# Variants of a minibinder against a Novosphingobium Fe-S oxidoreductase

The target is an Fe-S oxidoreductase from Novosphingobium: MTIHFDCTQCGKCCHDLRLTLSVDEAITWAGRGHTVQILSEALPWPADPEPETPQSAYDKARSFPGMSGEIPVRIAIALVAYHEGPCPHLQPDMRCGNYEARPRICRIYPLERRPLTDWTPQDRLCPPEAWNADLPVLTRDGEIAYPEAAGIIEAHRRIALEDVPDLATACEALGVNRAAFANEGLAVHAPDPHVLAKTLQSVRDGKAPPAARRNWTIVTNRKETLALLQQSGCHADLVSQGPGYLGSFPDEP

The starting minibinder is: MSEKEKKLDAKNEKKNEKVMEILFKLFKIVLSGNEELLKEAKKELAKVSKAQFEKNEFLYKRFKIIY

Every structure and outcome here is a computed view of the interface, not a laboratory measurement.

## F63H

Binder F63, at the end of helix 2, rests against target L246 and G247, and its backbone hydrogen-bonds to target R18. If histidine is introduced here, binding is predicted to improve. H63 keeps these contacts and adds a hydrogen bond to the G247 backbone, suggesting that the site suits a ring with a polar edge. This variant becomes the baseline.

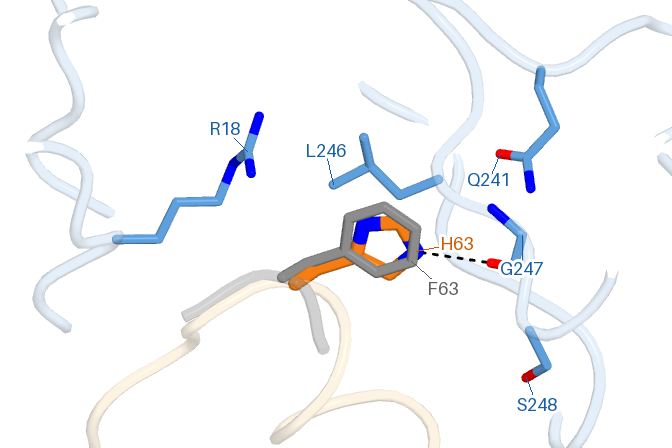
F63H beside target R18, L246 and G247, with the old side chain gray, the new one orange and target residues blue. Throughout, dashed lines are the polar contacts of just the one model drawn; the text goes by what most predictions agree on, which may be fewer bonds.

## F58A

Binder F58, in helix 2, touches target S248. Incorporating alanine is not expected to alter affinity appreciably. A58 has no stable partner, so the ring may be dispensable, or new polar contacts elsewhere may compensate. The baseline stands.

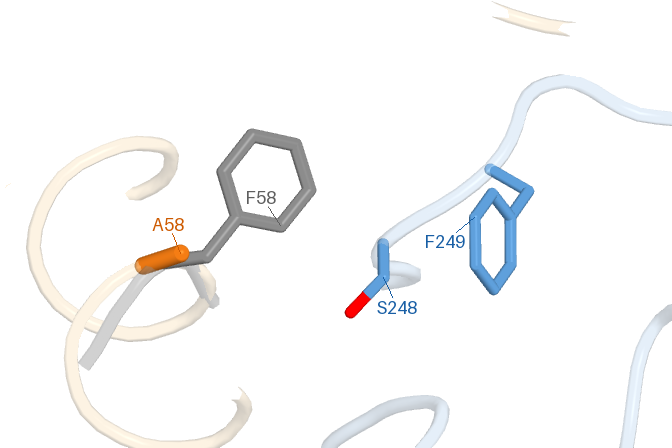
F58A with target S248 and F249.

## H63D

Aspartate replaces binder H63, which contacts target R18, L246 and G247. Carrying this change, the binder is severely impaired in predicted binding relative to the baseline. D63 touches only L246, and the hydrogen bonds to R18 and G247 disappear. A short, charged side chain probably cannot cover the surface that either ring does, and is costly to shield from water. H63 stays.

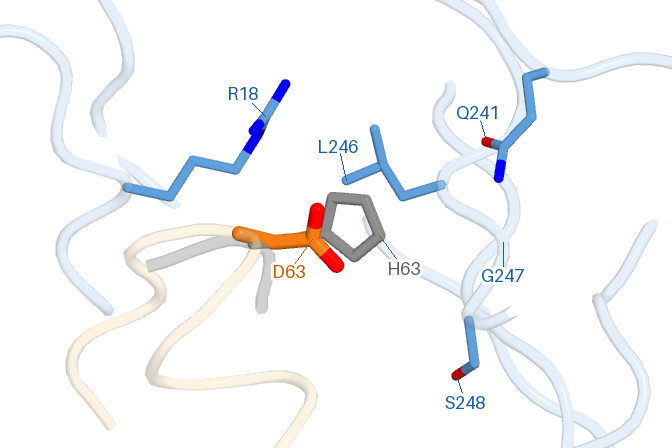
H63D with target R18, L246 and G247.

## M20V

Binder M20, in helix 1, lies against target F181 and T225. With valine here, the modelled binder holds the target much as the baseline does. V20 reaches only F181, which may be the contact that matters more, although polar contacts also form elsewhere. The change is not kept.

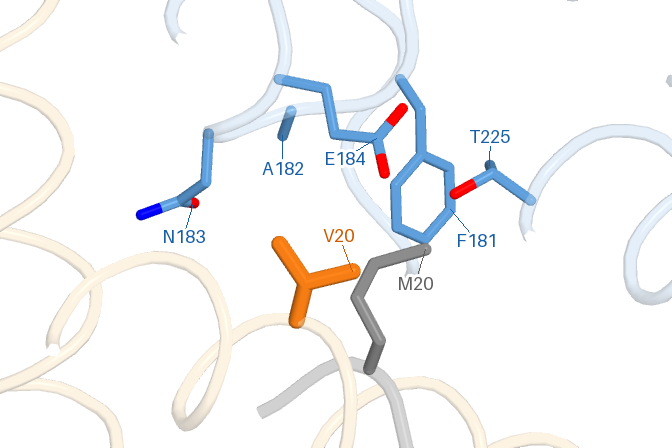
M20V with target F181 and T225.

## D9F and S49F

Binder D9, in helix 1, grazes target F249, while binder S49, in helix 2, hydrogen-bonds to target T53. If both become phenylalanine, predicted binding improves. F9 meets target P250, and F49 settles against target W45, P49 and S56. Aromatic rings pair well with proline and tryptophan, so added nonpolar burial is a plausible cause, though neither change can be credited alone. Both enter the baseline.

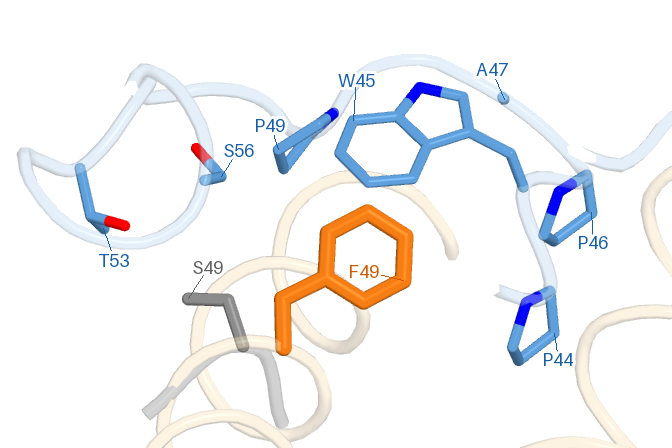
S49F with target W45, P49, T53 and S56.

## Y60K

Binder Y60, in helix 2, hydrogen-bonds to target E41 and leans on target R114 and L186. Incorporating lysine is predicted to reduce affinity. K60 forms a salt bridge with target E112 but approaches the target's positively charged R124, and binder F53 and E57 lose contacts with R114. The new ion pair apparently cannot replace tyrosine's ring and hydroxyl. Y60 is retained.

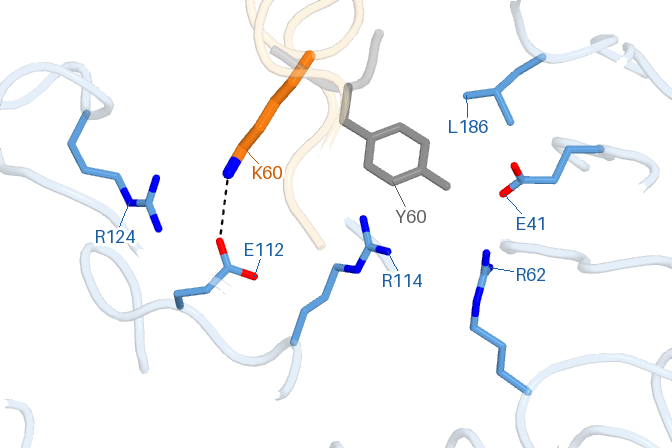
Y60K with target E41, E112, R114, R124 and L186.

## F27V

Binder F27, in helix 1, contacts target P44, P46 and I71. Carrying valine instead, the binder shows improved computed binding. V27 keeps P46 and I71, and binder K43 gains a backbone hydrogen bond with target E50. A smaller side chain may let the helices seat better, but the contacts do not clearly explain the gain. V27 is carried forward.

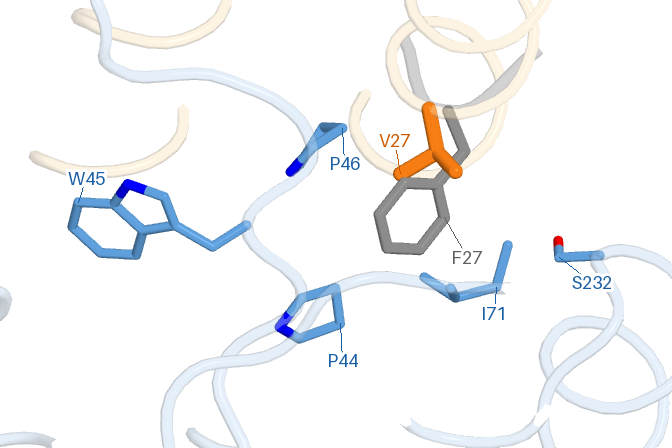
F27V with target P44, P46 and I71.

## L31W and I66Y

Binder L31, in helix 1, skims target E70, I71 and P72. Binder I66, in the C-terminal tail, nestles among target L17, L19, I105 and Y109. With tryptophan and tyrosine in their respective places, the variant is predicted to bind more loosely. W31 presses against E70 and I71, and Y66 adds target E112, but binder V27 loses I71 and binder H63 loses its hydrogen bond to target R18. Either change might displace its neighbors, and neither is kept.

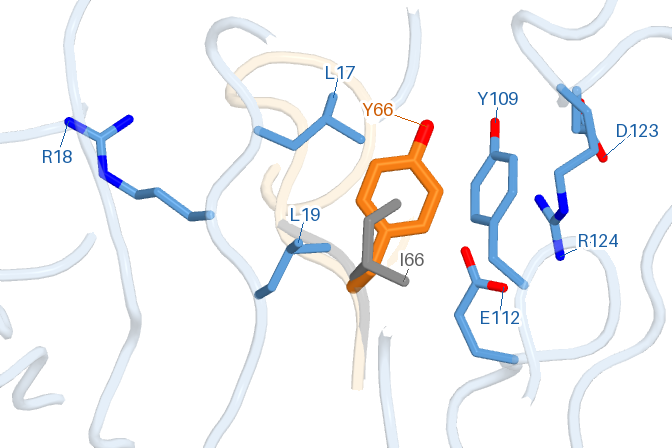
I66Y with target L17, L19, Y109 and E112.

## F9L, L31G and K42N

Binder F9 touches target P250, and binder L31 brushes the target's E70–P72 stretch. Binder K42, in helix 2, lies along target A47, P49 and E50, holding E50 by a salt bridge and a backbone hydrogen bond. If all three changes are introduced, binding is expected to weaken. L9 contacts target F249 and P250, G31 has no lasting partner, and N42 merely touches E50. The lost bonds or glycine's poor helix propensity could be responsible. The baseline is unchanged.

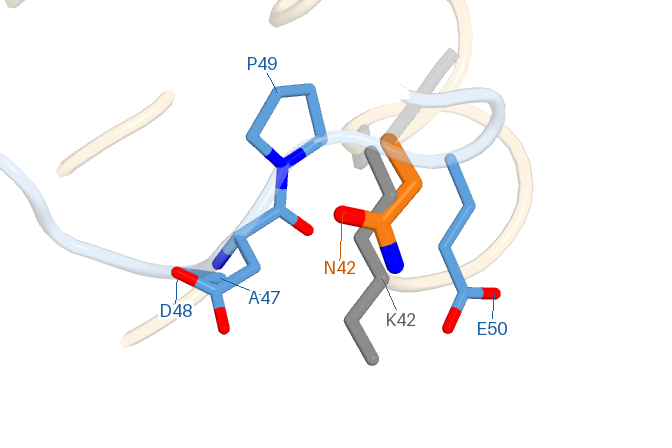
K42N with target A47, P49 and E50.

## L59A

Binder L59, in helix 2, covers target G185, L186 and S248. Incorporating alanine leaves predicted affinity about the same. A59 scarcely reaches these residues, but binder N16 and Q52 gain hydrogen bonds to target N183, perhaps offsetting the loss. L59 remains.

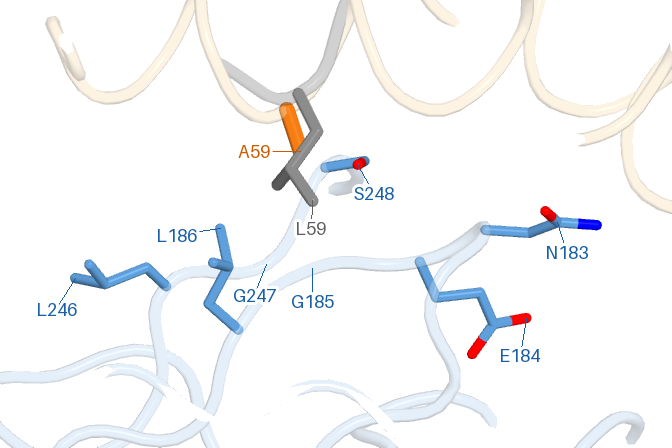
L59A with target G185, L186 and S248.

## L23M

Binder L23, in helix 1, sits against target P44 and F181. Carrying methionine, the binder is essentially unchanged in modelled binding. M23 retains only P44, suggesting some latitude in how a nonpolar side chain fits here. The baseline keeps leucine.

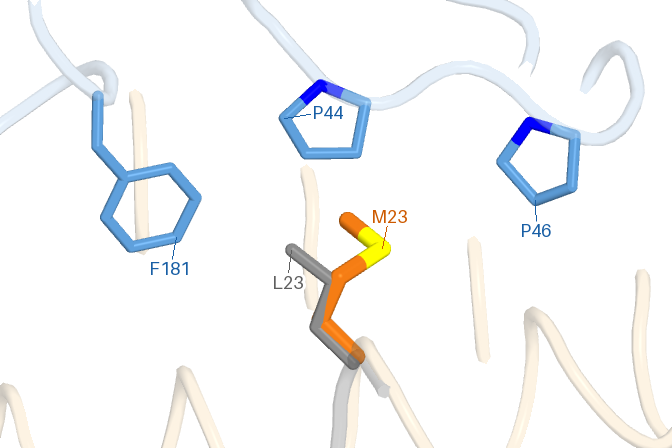
L23M with target P44, P46 and F181.

## Y67Q

The binder's terminal Y67 contacts target T20, A78 and R114. With glutamine there, the variant is expected to bind much like the baseline. Q67 keeps T20 and R114 and adds a backbone hydrogen bond with target R113, so the ring seems unnecessary. The change is not adopted.

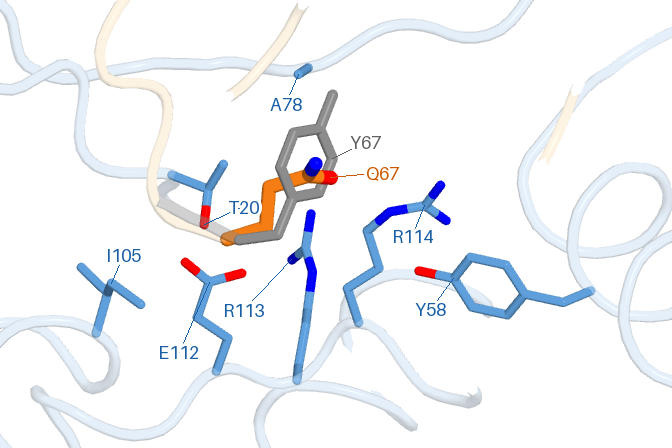
Y67Q with target T20, A78, R113 and R114.

## F9I, E21K and N56R

In the binder's helix 1, F9 rests on target P250 and E21 has no consistent partner. In helix 2, N56 hydrogen-bonds to the backbone of target N183. If these changes are introduced together, predicted binding improves. I9 shifts to target F249, and K21 forms a salt bridge with target E224. R56 touches target L43 and N183 and pairs with target D59, despite nearing the target's R62. Better charge matching plausibly helps, though the contributions cannot be separated. All three join the baseline.

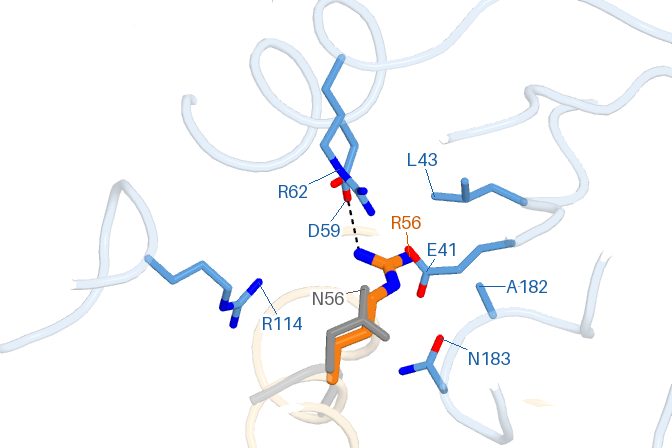
N56R with target L43, D59, R62 and N183.

## E17Q and I66W

Binder E17, in helix 1, lies near the like-charged target E224, while binder I66 now contacts target L17, L19, I105 and E112. Incorporating glutamine and tryptophan, respectively, has little effect on computed affinity. Q17 removes the charge conflict, and W66 additionally reaches target C13 and Y109 with its backbone hydrogen bonds intact. The site appears to accept a large ring, making size at position 66 a doubtful explanation for the L31W and I66Y result. Neither change is retained.

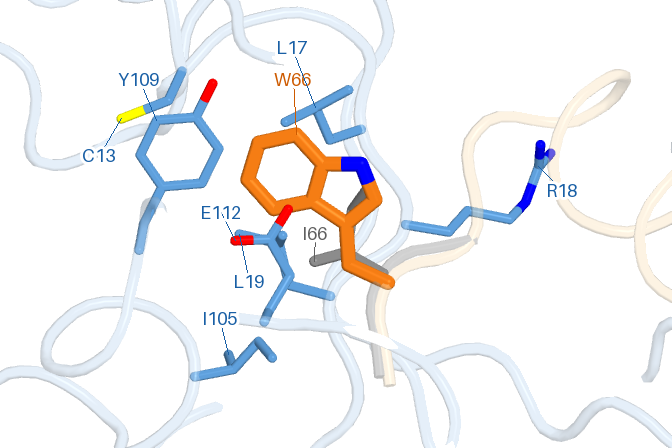
I66W with target C13, L17, L19, I105 and Y109.

## K55V, F58V and Y67F

In the binder's helix 2, K55 grazes target N183 and F58 meets target S248 and F249; in its tail, Y67 touches target T20 and R114. Carrying all three changes, the binder roughly matches the baseline in predicted binding. V55 engages N183, V58 loses its partners, and F67 adds a backbone hydrogen bond with target R113. This fits the tolerance already seen at positions 58 and 67, although opposing effects could cancel. The baseline stands.

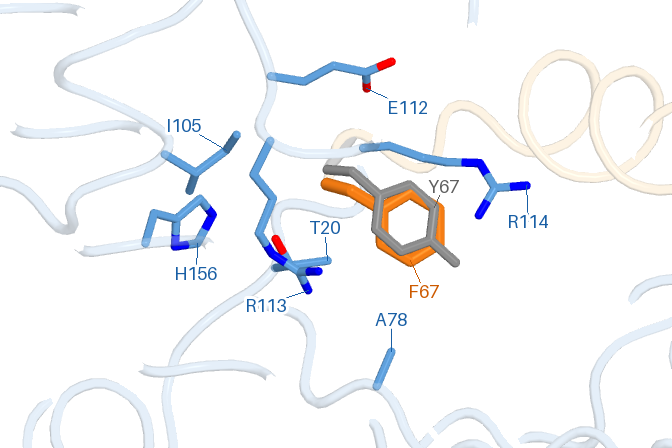
Y67F with target T20, R113 and R114.

## K21H

Binder K21 forms a salt bridge with target E224. With histidine instead, the modelled binder holds the target about as tightly. H21 hydrogen-bonds to E224 and touches target L228, which seems an even exchange. K21 is kept.

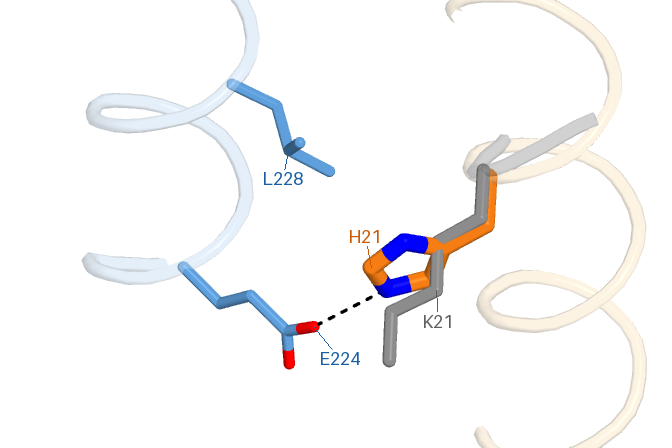
K21H with target E224 and L228.

## V30I

Binder V30, in helix 1, rests against target P46 and A47. If isoleucine is introduced, binding is predicted to stay about the same. I30 meets the same residues, so its extra carbon probably buries little more surface. V30 stays.

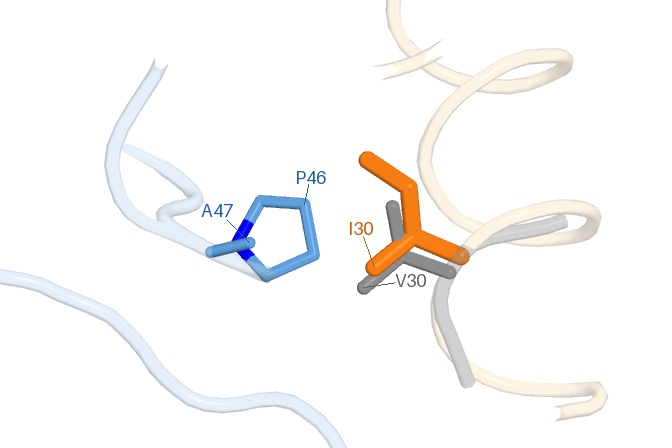
V30I with target P46 and A47.

## D9I, E21K, F27V, S49F, N56R and F63H together

The best design overall has a confidently modelled interface and is predicted to bind far better than the start: MSEKEKKLIAKNEKKNEKVMKILFKLVKIVLSGNEELLKEAKKELAKVFKAQFEKREFLYKRHKIIY

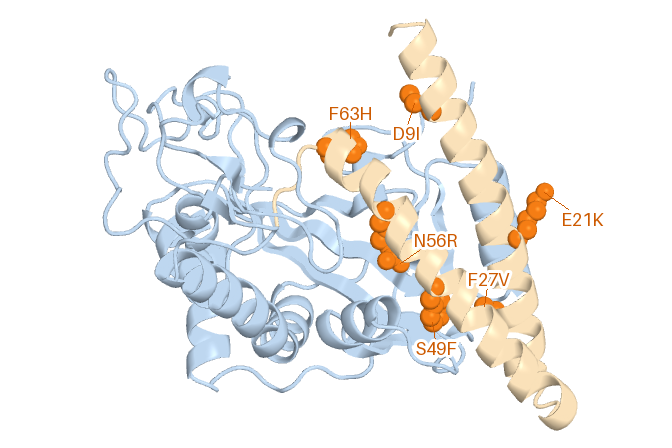
The final complex, with the target pale blue, the binder pale orange and side chains that differ from the start as orange spheres.

The predictions favor a polar ring, histidine, at binder position 63 against target G247; tyrosine at 60 beside target E41 and R114; and compact valine at 27 against target P46 and I71. Combined changes suggest, less directly, a nonpolar residue at 9 near target F249, an aromatic at 49 beside target W45, and positive or hydrogen-bonding side chains at 21, 42 and 56, facing target E224, E50 and D59, respectively. The binder's tail pairs its backbone with target R18 and T20 and sets a hydrophobic residue 66 against target L17, L19 and I105.

Binder positions 20, 23, 30, 58, 59 and 67 tolerate the substitutions tried. The predictions disfavor aspartate at 63 most strongly, and also lysine at 60 and the combinations that put tryptophan or glycine at 31, the latter alongside loss of binder K42.